Q: A methionine on the target lies between two of the binder's helices, touched by both. What are these proteins?

A: The target is ribosomal RNA large subunit methyltransferase H from Bacteroidota, possibly just one domain, and its partner is a 94-residue minibinder. All structures and binding outcomes here are computed, not measured.

Q: Take this as the target: MKITLIFVGKTEDDFIKVGIEKYVSRLSHYIKLEIVEIKNIKAPKSIAKENLKSLEYEQVEKCLANDDTVYLFDENGKEYSSIGFSDFIKKSMVNSIKNLVFIVGGAYGFSEKLEKRANGKISLSKMTFTHQMVRLIIVEQIYRAFTIINNEPYHHN

And this as the starting design and current lead: GAMAELRGVLAELQRRLARVTDGPDAVFEAFMALAAELHRAILRLERRVEGEELERFREAARRMREAFERFPLRLFVRAIRREDARERRRRGGR

Computed backbone of the complex, before any changes:
Amino acid sequence: MKITLIFVGKTEDDFIKVGIEKYVSRLSHYIKLEIVEIKNIKAPKSIAKENLKSLEYEQVEKCLANDDTVYLFDENGKEYSSIGFSDFIKKSMVNSIKNLVFIVGGAYGFSEKLEKRANGKISLSKMTFTHQMVRLIIVEQIYRAFTIINNEPYHHN
Amino acid sequence: GAMAELRGVLAELQRRLARVTDGPDAVFEAFMALAAELHRAILRLERRVEGEELERFREAARRMREAFERFPLRLFVRAIRREDARERRRRGGR
């Protein structure tokens, strides 16, 4: 199984980049992980939010195959503990999912079309974080999930 | 009032995070736990505020959440850099 992370918009914070790289390096021992960053949309600043989200969806759709299993990270999604999320990933591997895709949206969230395409929405925290910080959190939570799956010292109850 | 208590909570959480010394993993774990504490404190204090003061409280809480995000990120990156430097010295000292 491959995991693909799609980030809508470039990761611009250098500290967040350093953190992401740390956990991506560790993840290379467990799983094939691909990160795809969707370039910032060049549009007038007056663009309506719904139109911006639609343009973002068009770019995201180009990165998706029809048989990809797609989940959106959304604070209103199904809530998982770290143990619950590890079980979710483990079941995805057992069920022979070829490409598990997680999407972290831009500042304005997801288009309706992307929500309809997705297999579901998940949440790893009820807290609201900046969209840049969410990227770091999700990469760390994926790493934590693999340490739990492999019974390695990292996660403590 | 609620705003003064919220500022006190934030200051205490930042002090607790600053005392974490066991490398970047410990810093990140403490950040997530303390962020959850901040969230719960905001919800508790929000219930004590009404009317126009509620909007002012929500705006201040939003700013404090953002400020709290930046503080642990700096500590986390510093801890990463310290760990990497220690590893380079061990390898270079063989």

Any residue we don't assign to the target is the binder's. Would p.Phe28Asn tighten or loosen the grip?

A: Loosen it sharply, the prediction says. Phe28, on helix 2, rests against the target's Leu136, Ile137 and Glu140. With asparagine, no reliable bound arrangement emerges, probably because a small polar group covers that largely greasy patch poorly.

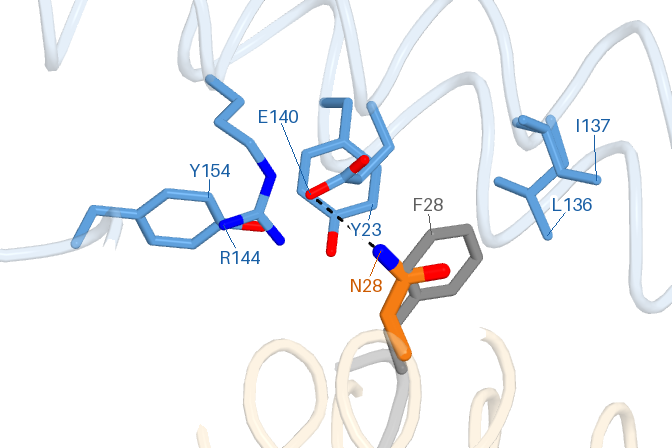
Position 28 with p.Phe28Asn near target Leu136, Ile137 and Glu140, with the old side chain gray, the new one orange and target residues blue. These views use one predicted model apiece and draw its polar contacts as dashes; the description keeps to bonds found in a majority of the models.

Q: Would you expect p.Asp25Thr with p.Arg74Gln to loosen the hold?

A: Yes, the predicted hold is far weaker. Asp25 forms a salt bridge with target Arg26 and touches target Tyr154, while Arg74 leans on target Phe15. Both charges go, and the binder finds no dependable placement. Either change could be responsible.

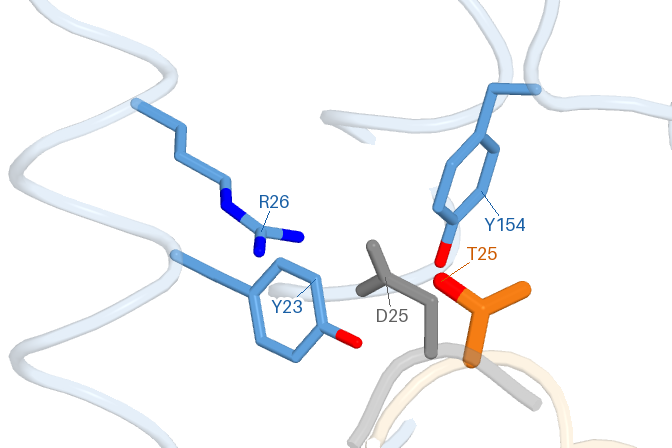
The p.Asp25Thr change beside target Tyr23, Arg26 and Tyr154.

Q: Does the binder bind better with p.Val49Leu?

A: Yes, predicted binding is better, and this becomes the current lead. Neither side chain at this loop position keeps in touch with the target, so contacts don't explain the gain.

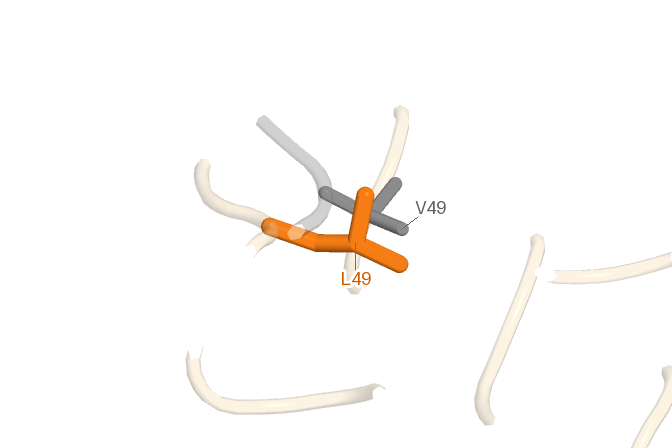
The p.Val49Leu change, with no target residue near enough to draw.

Q: Does p.Glu69Arg with p.Arg70Val raise, lower or preserve binding?

A: It lowers predicted binding greatly. Glu69, on helix 3, hydrogen-bonds to the side chain and backbone of target Thr130 and lies against target Phe129 and Met133. Arginine merely grazes that threonine. Valine also gives up Arg70's salt bridge to target Asp13, so both losses may count.

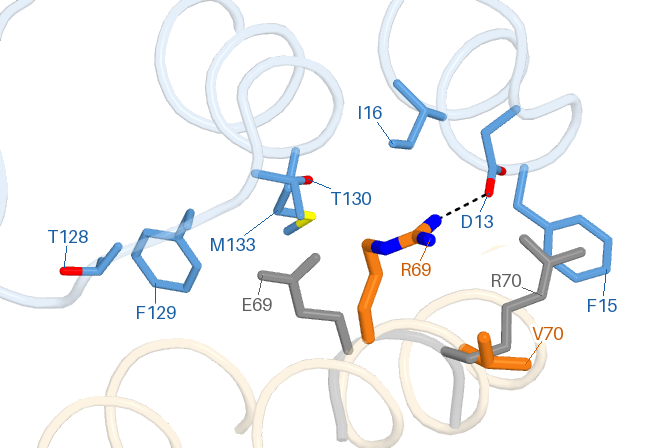
The p.Glu69Arg and p.Arg70Val changes near target Asp13, Phe129, Thr130 and Met133.

Q: Up, down or flat after p.Phe28Met, p.Phe31Tyr and p.Met64Gln?

A: Up, as modelled, and all three enter the current lead. Met28 keeps target Leu136 and Glu140 but loses target Ile137. Tyr31 sits against target Phe129 and Met133, as phenylalanine does, and position 64 has no lasting target contact either way. The contacts single out no cause.

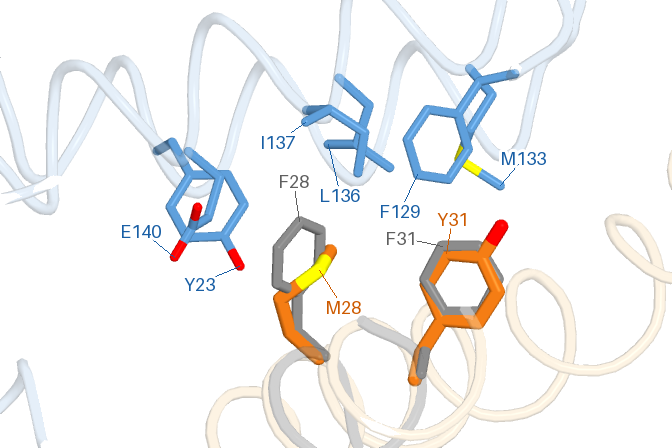
The p.Phe28Met and p.Phe31Tyr changes near target Phe129, Met133, Leu136 and Glu140.

Q: Do p.Glu29Gln, p.Glu69Tyr and p.Phe76Met weaken or strengthen the grip?

A: They weaken the computed grip greatly. Tyr69 touches target Met133 but loses the hydrogen bonds to target Thr130. Phe76 spans the target's Gly19, Tyr23 and Leu136, whereas methionine reaches only the tyrosine. Gln29 just brushes target Arg144. The lost bonds and reduced coverage are both plausible causes.

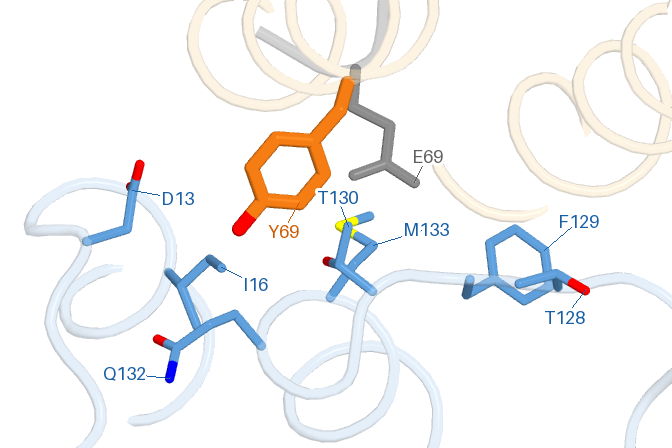
The p.Glu69Tyr change near target Phe129, Thr130 and Met133.

Q: Would p.Glu55Ala with p.Leu75Pro tighten or loosen it?

A: Loosen it a great deal, by prediction. Neither helix 3 position holds the target before or after. Proline lacks the backbone NH that a helix uses for hydrogen bonding, so it may distort the stretch carrying Leu73 and Phe76, though the pair isn't separated.

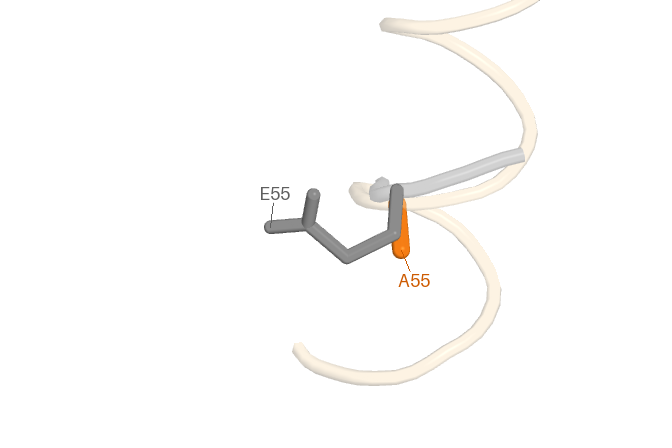
The p.Glu55Ala change, with no target residue within drawing range.

Q: Would you expect p.Glu12Asp with p.Pro72Phe to loosen the hold?

A: No, the modelled hold tightens, and the current lead takes both. Pro72 has no steady target contact, but Phe72 settles against target Met133. Position 12, on helix 1, stays out of the interface. Added nonpolar contact and a more regular helix 3 are likely reasons, although Asp12 may contribute.

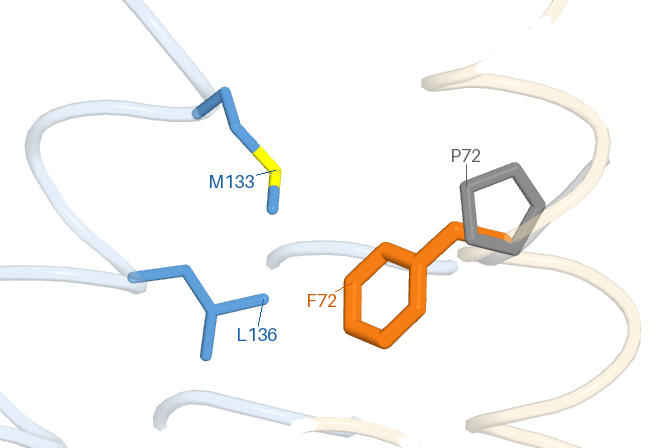
The p.Pro72Phe change beside target Met133 and Leu136.

Q: Is binding better with p.Met28Ala and p.Leu73Phe?

A: No, it is predicted to be far worse, with no trustworthy docked structure. Alanine removes most of the side chain covering target Leu136, while phenylalanine adds bulk where Leu73 meets target Phe15 and Ile16. This design can't apportion the blame.

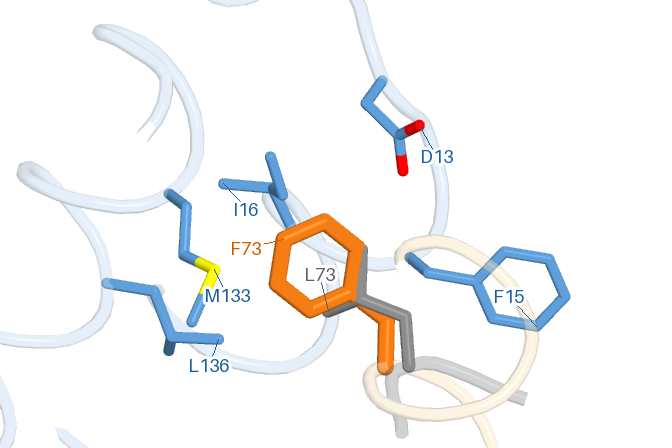
The p.Leu73Phe change near target Phe15, Ile16, Met133 and Leu136.

Q: Does p.Leu73Phe alone raise, lower or preserve binding?

A: It lowers computed binding steeply. The ring keeps leucine's partners and adds target Met133 and Leu136, but Tyr31 loses target Phe129 and Arg74 loses target Phe15. The larger side chain seems to nudge its neighbours out of place, so touching more residues need not mean a better fit.

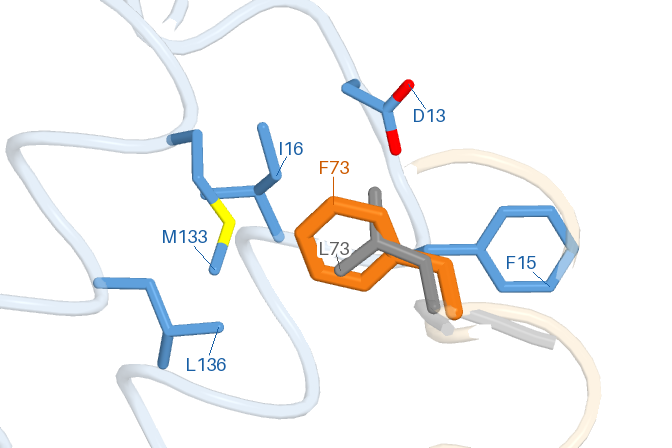
The lone p.Leu73Phe change among target Phe15, Ile16, Met133 and Leu136.

Q: Up, down or flat after p.Asp25Asn, p.Glu66Leu and p.Phe76Tyr?

A: Down, in the prediction. Asn25 trades the salt bridge with target Arg26 for hydrogen bonds to the target's Tyr23, Arg26 and His155 backbone. Leu66 scarcely reaches target Thr130, which Glu66 lies against. Tyr76 keeps the ring's contacts and adds a hydrogen bond to target Tyr23. The new bonds may not repay the lost charge pairing and packing, or the cost of shedding water.

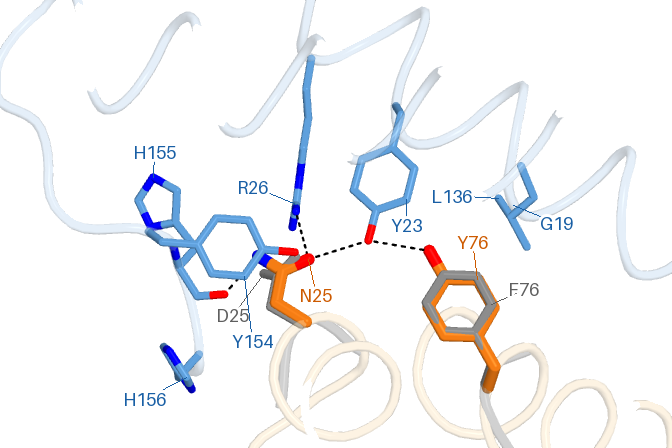
The p.Asp25Asn and p.Phe76Tyr changes near target Tyr23, Arg26, Leu136 and His155.

Q: Does p.Glu29Tyr weaken or strengthen the grip?

A: Neither, as the expected grip is essentially unchanged. A salt bridge with target Arg144 gives way to contact with target His156, perhaps an even trade. The current lead keeps Glu29.

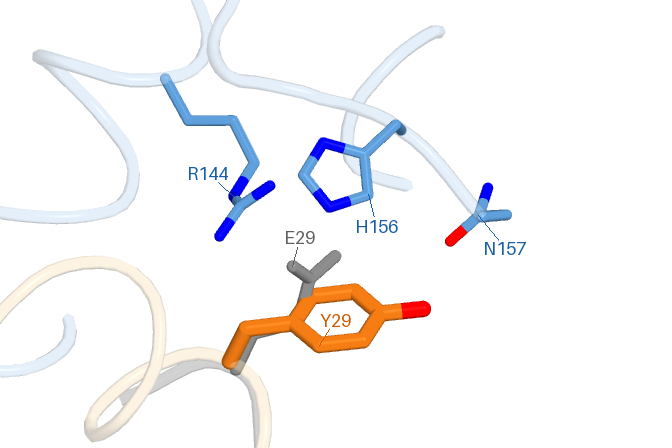
The p.Glu29Tyr change near target Arg144 and His156.

Q: Would p.Leu73Arg, p.Val77Phe and p.Glu83Arg tighten or loosen it?

A: Loosen it severely, as computed. Arg73 gains a salt bridge to target Asp13 but abandons target Ile16. Phe77 meets target Phe15 and Val18, just as valine does. Glu83 pairs with target Lys22 and Arg26, so arginine there puts positive charge beside positive charge. Repulsion and poorer nonpolar fit could both matter.

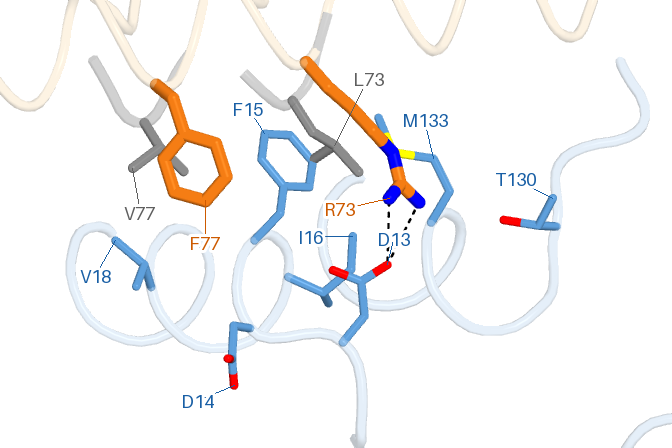
The p.Leu73Arg and p.Val77Phe changes near target Asp13, Phe15, Ile16 and Val18.

Q: Would you expect p.Met28Phe with p.Arg74Glu to loosen the hold?

A: No, the predicted hold is about the same, and the current lead stands. Phe28 regains target Ile137, and Glu74 still touches target Phe15 despite the reversed charge. Unless the effects cancel, position 28 accepts either large nonpolar residue, and position 74 needs no positive charge.

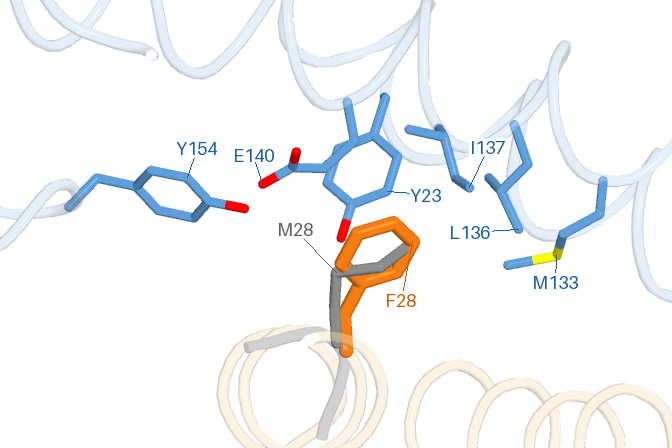
The p.Met28Phe change near target Leu136, Ile137 and Glu140.

Q: Is binding better with p.Val77Ile, p.Asp84Glu and p.Arg90Glu?

A: No, it is modelled as about the same, so none is kept. Ile77 preserves valine's contacts with target Phe15 and Val18. Glu84 drops Asp84's salt bridge to target Lys22, and position 90 has no regular target partner either way. That bridge may be dispensable.

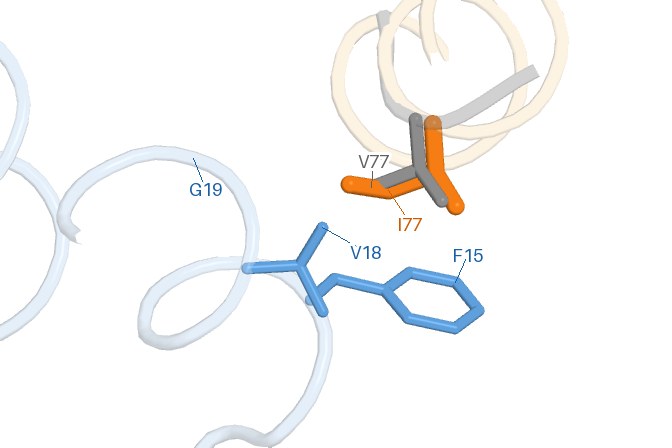
The p.Val77Ile change beside target Phe15, Val18 and Gly19.

Q: Which design comes out best overall?

A: The one carrying p.Glu12Asp, p.Phe28Met, p.Phe31Tyr, p.Val49Leu, p.Met64Gln and p.Pro72Phe. It is predicted to bind far better than the start, with a confidently modelled interface.

Its sequence is: GAMAELRGVLADLQRRLARVTDGPDAVMEAYMALAAELHRAILRLERRLEGEELERFREAARRQREAFERFFLRLFVRAIRREDARERRRRGGR

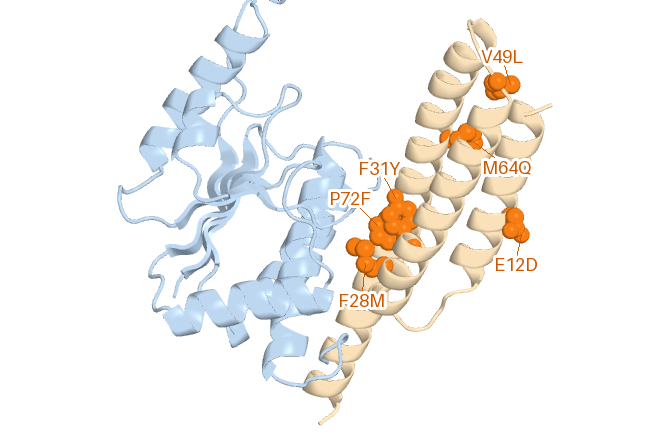
The final complex, with the target pale blue, the binder pale orange and side chains that differ from the start as orange spheres.

Q: What does this target want from a binder?

A: The predictions favor a nonpolar centre supplied by helices 2 and 3. That means methionine or phenylalanine at 28 against target Leu136, aromatic rings at 31 and 72 against target Met133, and Phe76 across target Gly19 and Tyr23. Leu73 and valine or isoleucine at 77 cover target Phe15.

Around that centre, they favor Glu69 hydrogen-bonding to target Thr130, Arg70 facing target Asp13, and acidic residues at 25 and 83 facing the target's Arg26 and Lys22. Those preferences come from combined changes, so they are less certain.

The clearest things to avoid are asparagine at 28 and phenylalanine at 73. Proline at 75 and positive charge at 69, 73 or 83 are also suspect.